A minibinder against a HEAT repeat protein

An arginine stood beside a patch of leucines and alanines on the target, a HEAT repeat domain-containing protein from Streptomycetaceae, with an aspartate across the patch from it. The binder was a 73-residue helical miniprotein. All structures were computed, and every change in binding reflects how a structure prediction model rated that variant's interface, not a measurement.

Target sequence: MSGLAEVGERADAELLWALTSHAVAAVRARAVAGLRALDVTDVARMRELLDDPAPGVVREAALALLPSARMLDERWLMRRLAARRPRQERVSAFRLLNAHEGLVRLRAAVALLDDPDDRLRYWARQSVERWRPTADVPRGSAEVGELLDRARLLDPYTVHRLKWEAGIKA

Starting binder: MSAKLYAILYDIAVVLGNPPLAAYVMDDYKKSKAEKAKSSSSSSKKEKKKDKKKEKERSAEFWRVVREALFDP

Predicted starting complex, target first:
């Protein structure tokens, strides 16, 4: 019974929101983590923090946005994945694209299979290997088939299994 | 104010290297716990209303002090 949010607790959360603009990066990051722990994430405000210059703040903002990843536009996230972007932006964008699941995850992961960044390339390969169609992915999708054909070099048996699970003829 | 929020503010005070603020946050947490225990044993409506007013005033002062400490170098 105790622990329900009160009006005063919403006012308390506004202090943490103000602290996300603090001059000290460690303070900003701790404020973001605190907002996540209180389960008071405002998607629009948290999205703005994905552009923070401090990698720790960007990481915490992405973690706070994971439950709401589907509210973030796929094309916007894909642009943040571009190779010229700072690494913390690319990592956070891929994290959120993966949290979308379904076709969005598959598109993002396949795009990174030959990425010059070794860690993103490895993560992308694991993401494809562990991919499962969600209910909103039509069986026999031509796009899924084309994406999986681009992943063929990973492991032919794994790609064959993924096609079979998605209703695609090999 | 939740225990989670006190913990967050304490941690921020430590990150800033501000031991007096960290101690203040901890002290207010202890007062908040004591006040919650006291109000559960209150016997009258007038007494409960007075206790709520005191709690609100303490909370407002806490936030004023914390905001000043965190935003004024």
């Amino acid at each position: 019974m105790s622990g329900l949010a009160e009006v005063g607790e919403r006012a308390d959360a506004e202090l943490l929101w103000a602290l996300t603009s603090h001059a000290v990066a460690a303070v900003r990051a701790r404020a973001v983590a605190g907002l996540r722990a209180l389960d008071v994430t405002d998607v629009a405000r948290m999205r703005e923090l994905l552009d923070d210059p401090a990698p720790g703040v960007v990481r915490e903002a992405a973690l706070a946005l994971l439950p709401s990843a589907r509210m973030l536009d796929e094309r916007w996230l894909m642009r943040r994945l571009a190779a010229r972007r700072p690494r913390q932006e690319r990592v956070s964008a891929f994290r959120l694209l993966n949290a979308h699941e379904g076709l969005v995850r598959l598109r993002a992961a396949v795009a990174l299979l030959d990425d010059p960044d070794d860690r993103l390339r490895y993560w992308a390969r694991q993401s494809v290997e562990r991919w499962r169609p969600t209910a909103d992915v039509p069986r026999g999708s031509a796009e899924v088939g084309e994406l999986l054909d681009r992943a063929r070099l990973l492991d032919p048996y794994t790609v064959h299994r993924l096609k079979w699970e998605a209703g695609i003829k090999a | 104010m939740s225990a989670k929020l006190y913990a967050i503010l304490y941690d921020i005070a430590v990150v800033l290297g501000n031991p007096p603020l960290a101690a203040y946050v901890m002290d207010d947490y202890k007062k908040s716990k004591a006040e919650k225990a006291k109000s559960s044993s209150s016997s009258s409506k007038k007494e409960k209303k007075k206790d709520k007013k005191k709690e609100k005033e303490r909370s407002a002062e806490f936030w004023r002090v914390v905001r000043e400490a965190l935003f004024d170098p």

In the binder's first helix, Leu5, Ile8, Ile12, Val15 and Leu16 lay along the target, and Asp11 formed a salt bridge with target Arg30. From the third helix, Trp63, Arg67, Leu70 and Phe71 covered the region of target Leu15 and Leu19. Each trial mutated the parent sequence, meaning the best design up to that point.

Trial 1 changed Leu5 to Phe, Ile8 to Gln and Leu70 to Ile. The interface was plausibly much less stable, and the model could not place the binder reliably. Ile8 had lain against target Leu16, Gly34 and Leu38, a poor setting for a polar amide, while Leu70 had covered target Leu19. The loss could not be assigned to one mutation.

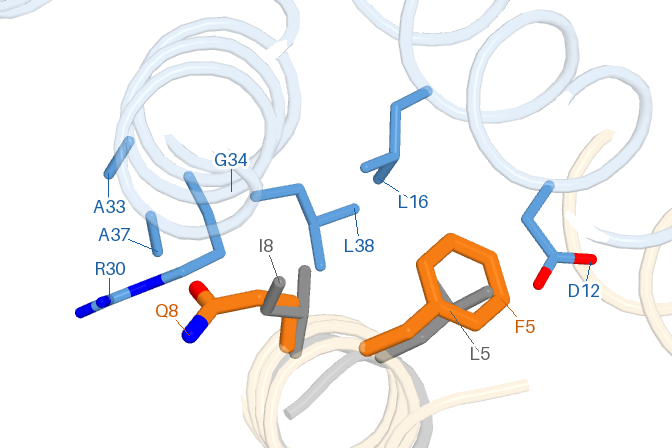
Leu5 to Phe and Ile8 to Gln near target Leu16, Gly34 and Leu38, with old side chains gray, new ones orange and target residues blue. In every panel, a dashed line is a polar contact in that particular model; the text goes by what most predictions agree on, which may be fewer bonds.

Trial 2 combined Leu5 to Phe, Ile8 to Thr and Ser59 to Arg. The variant showed improved predicted binding and became the parent sequence. Phe5 kept the leucine's contacts with target Asp12 and Leu16 and added Leu15 and Leu38, the latter vacated by the smaller Thr8. Arg59 made no lasting contact, and the salt bridge from Asp11 was lost. The ring may have filled the hydrophobic patch better, although its contribution was not isolated.

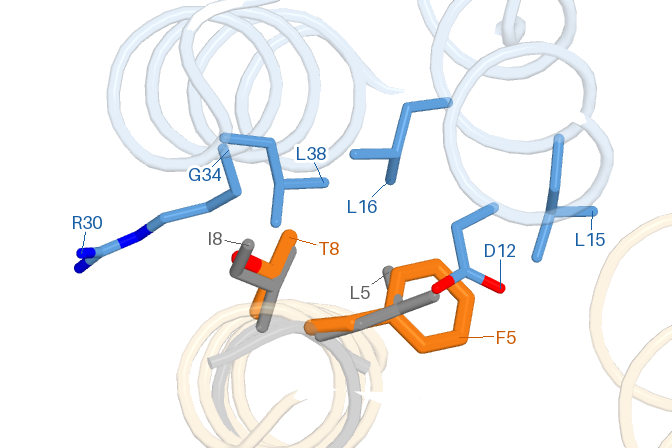
Leu5 to Phe and Ile8 to Thr with target Asp12, Leu15, Leu16, Gly34 and Leu38.

Trial 3 took Phe5 to Ile, Val66 to Ile and Phe71 to Tyr. Predicted binding was impaired. Ile5 no longer reached target Leu15 or Leu16, and Tyr71 held Ala18 but gave up Leu15 and Leu19. Ile66 settled against target Leu15, apparently too little to repay the hydrophobic contact lost elsewhere.

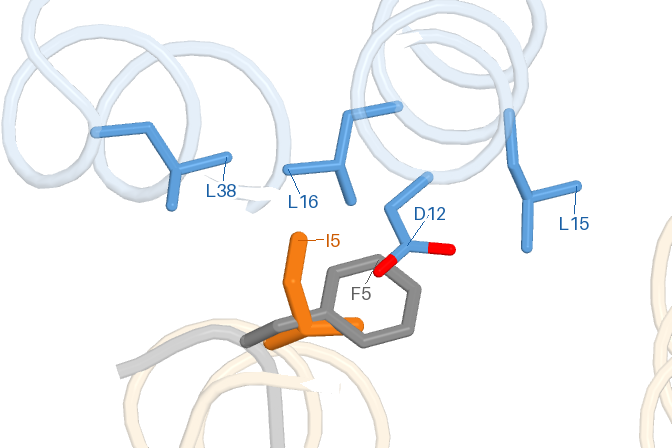
Phe5 to Ile beside target Asp12, Leu15, Leu16 and Leu38.

Trial 4 introduced Phe5 to Glu, Thr8 to Asp and Leu70 to Ile. The model suggested far lower affinity and found no dependable binding mode. Carboxylates would be costly to bury among the target's leucines, and Glu5 might also have been repelled by target Asp12. Ile70, shared with trial 1, was another possible cause.

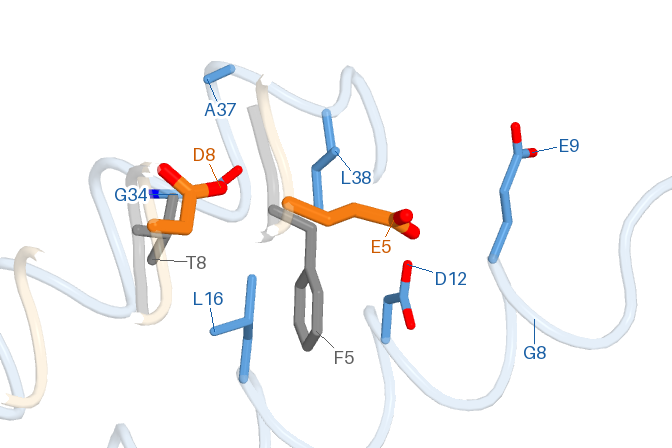
Phe5 to Glu and Thr8 to Asp, laid onto the parent's pose, near target Asp12, Leu16 and Leu38.

With Leu16 to Val, Pro19 to Glu and Phe71 to Val in the binder in trial 5, predicted affinity roughly held, and the parent sequence was retained. Val16 only grazed target Val27, Val71 drew back from target Leu15, Ala18 and Leu19, and position 19, in the second helix, remained outside the interface. The packing given up was probably not essential.

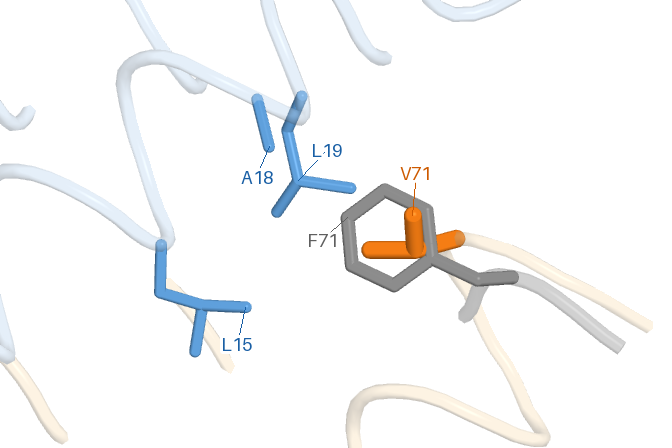
Phe71 to Val opposite target Leu15, Ala18 and Leu19.

Trial 6 changed only Thr8 to Leu, which left the interface plausibly less stable. Leu8 kept target Leu16 but exchanged Gly34 for Arg30. Although Asp11 recovered its salt bridge, Phe5 lost target Leu15 and Leu38, and Lys4 lost Ala37. A glycine lets a neighbouring helix approach closely, and the bulkier leucine may have prevented that fit.

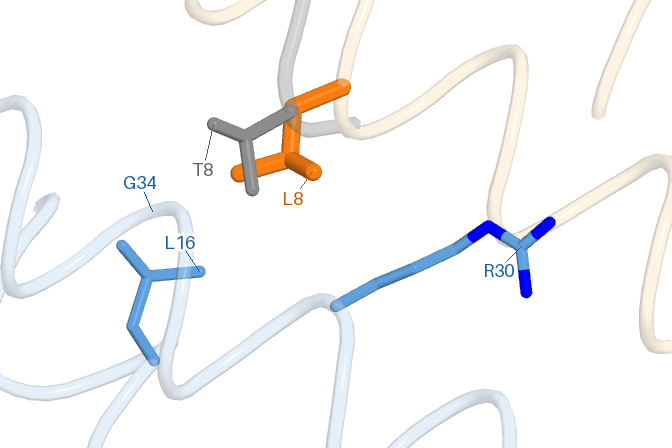
Thr8 to Leu with target Leu16, Arg30 and Gly34.

In trial 7, the Val15 to Ile variant showed improved binding in the model and became the parent sequence. Ile15 touched target Ala26 and Arg30, as valine had, but Thr8 now hydrogen-bonded to Arg30, and both Thr8 and Asp11 packed against it. The added methylene may have helped seat the arginine, whose long hydrocarbon stem can pack while its charged tip bonds to polar groups.

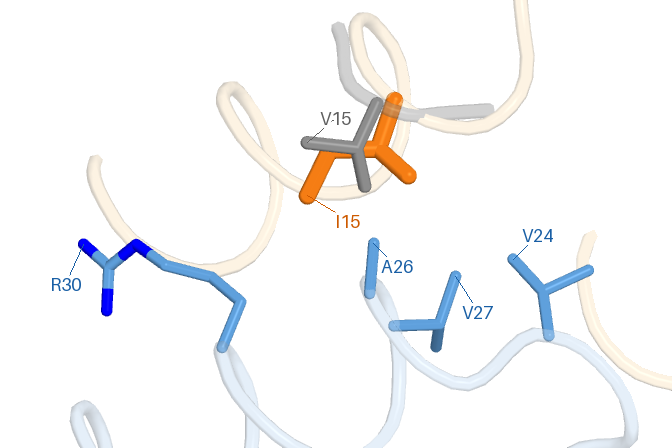
Val15 to Ile next to target Val24, Ala26, Val27 and Arg30.

Trial 8 brought together Met1 to Ile, Leu9 to Tyr and Arg59 to His. Binding was predicted to be impaired. Ile1 stayed marginal, Tyr9 added target Leu16 to its contact with Leu15, and His59 hydrogen-bonded to target Asp12. However, Phe5 lost target Leu15 and Ile12 lost target Ala31. The large tyrosine may have displaced its neighbours, though the contacts gave no clear explanation.

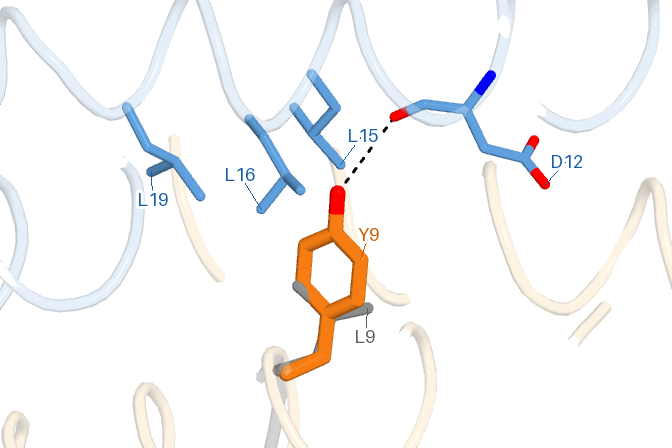
Leu9 to Tyr among target Asp12, Leu15, Leu16 and Leu19.

In trial 9, the model suggested that Lys52 to Glu left affinity about where it was, and the mutation was not kept. Neither side chain at this third-helix position touched the target consistently, which probably explained why reversing the charge mattered so little.

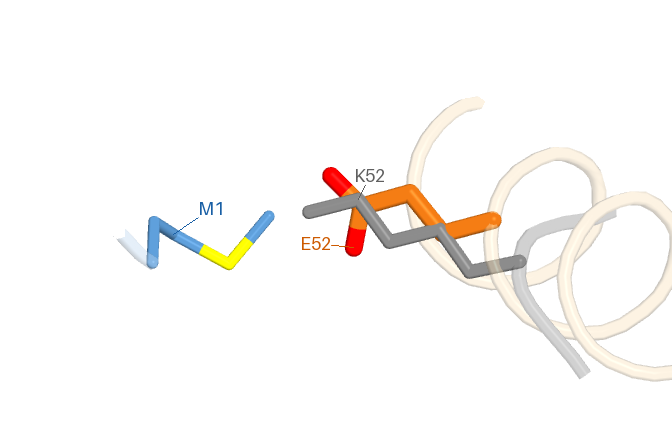
Lys52 to Glu, shown with target Met1.

When trial 10 put Ile15 to Val, Leu70 to Thr and Phe71 to Tyr into the binder, predicted affinity fell. Val15 shifted from target Arg30 to Val27, and the hydrogen bond from Thr8 to Arg30 disappeared, consistent with trial 7. Thr70 preserved the contact with target Leu19 and the backbone hydrogen bond to His22. Tyr71 left the surface, while binder Asp72 picked up target His22 and Ala23.

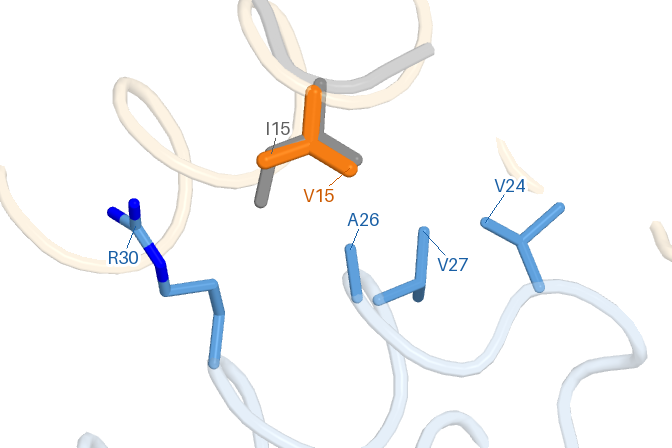
Ile15 to Val beside target Ala26, Val27 and Arg30.

After Ala7 to Trp in trial 11, the interface was plausibly as stable as before, and the parent sequence stood. The indole, like the methyl group it replaced, only brushed target Arg30, so its bulk seemed to find no surface to cover.

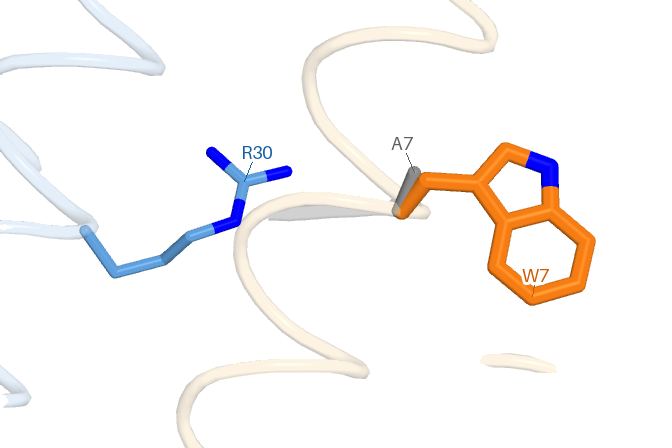
Ala7 to Trp near target Arg30.

In trial 12, the Trp63 to Arg variant showed improved predicted binding and was carried forward. Tryptophan had rested on target Ala11, Asp12 and Leu15. Arginine kept Ala11 and formed a salt bridge with Asp12, while binder Met1, Lys4 and Leu16 gained contacts elsewhere. Pairing with the carboxylate was apparently worth more here than a large aromatic surface.

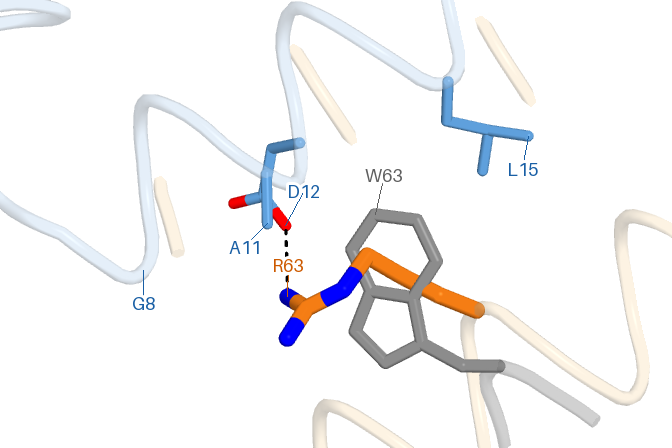
Trp63 to Arg with target Gly8, Ala11, Asp12 and Leu15.

Trial 13 combined Phe5 to His, Ala7 to Gln and Ile15 to Asp. Predicted binding was severely impaired. His5 retained the phenylalanine's partners, Gln7 stayed clear of the target, and Asp15 formed a salt bridge with target Arg30 but lost Ala26. Lys4 also lost its hold on target Ala37 and Leu38, and Thr8 left target Leu16. The new ion pair probably could not offset making positions 5 and 15 polar.

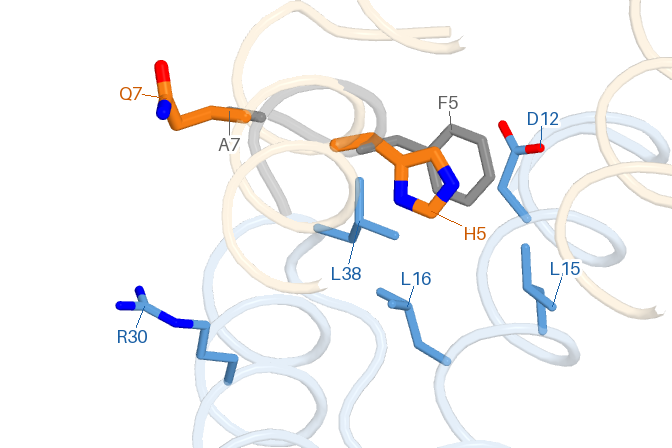
Phe5 to His and Ala7 to Gln with target Asp12, Leu16, Arg30 and Leu38.

Trial 14 changed Met1 to Ser, Arg63 to His and Phe71 to Val. The model suggested higher affinity, and the variant became the parent sequence. His63 hydrogen-bonded to target Asp12 and packed against Ala11, Asp12 and Leu15, combining polar pairing with ring contact. Arg59 now bonded to the backbone of target Gly8. Ser1 gave up the methionine's contact with Asp12, and Val71 kept target Ala18 and Leu19 but not His22. No mutation could be credited alone.

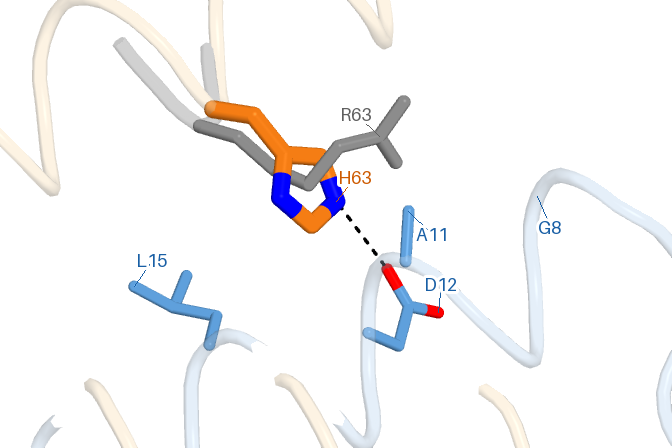
Arg63 to His with target Gly8, Ala11, Asp12 and Leu15.

With Phe5 to His, Ile12 to Glu and Arg67 to Leu in trial 15, predicted affinity fell steeply, and no reliable complex emerged. Ile12 had nestled against target Val27, Arg30 and Ala31, where a glutamate would probably have buried its charge. The replacements of Phe5 and Arg67, both of which had touched target Leu15, may have added to the loss.

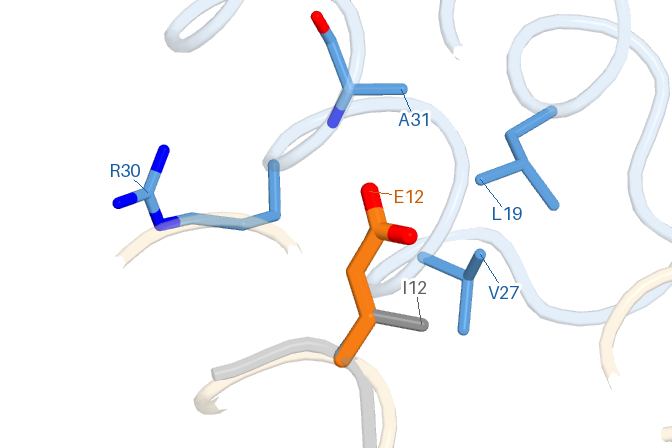
Ile12 to Glu, laid onto the parent's pose, near target Leu19, Val27, Arg30 and Ala31.

The best design was that of trial 14, with a confidently modelled interface and far better predicted binding than the start. It carried the new residues Ser1, Phe5, Thr8, Ile15, Arg59, His63 and Val71.

Final binder: SSAKFYATLYDIAVILGNPPLAAYVMDDYKKSKAEKAKSSSSSSKKEKKKDKKKEKERRAEFHRVVREALVDP

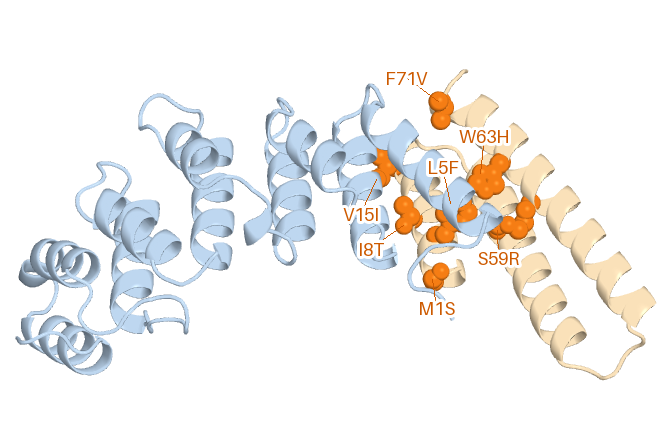
The final complex, with the target pale blue, the binder pale orange and side chains that differ from the start as orange spheres.

The predictions favored a hydrophobic first helix with polar partners for the target's flanking charges. Binder position 5 did best with phenylalanine across the target's leucines, position 8 with a small threonine that fitted against Gly34 and bonded to Arg30, and position 15 with isoleucine beside that arginine. Ile12 and Leu70 covered target Val27 and Leu19, though neither was tested alone. At target Asp12, the best design had His63 donating a hydrogen bond and Arg59 forming a salt bridge, while Asp11 paired with Arg30. Positions 7 and 52 were tolerant, and valine sufficed at 71.

The predictions disfavored leucine at position 8 and, with less certainty because they came in combinations, acidic residues at 5, 8, 12 or 15, histidine at 5, isoleucine at 70 and tyrosine at 71. A salt bridge appeared to help only where the hydrophobic packing around it survived.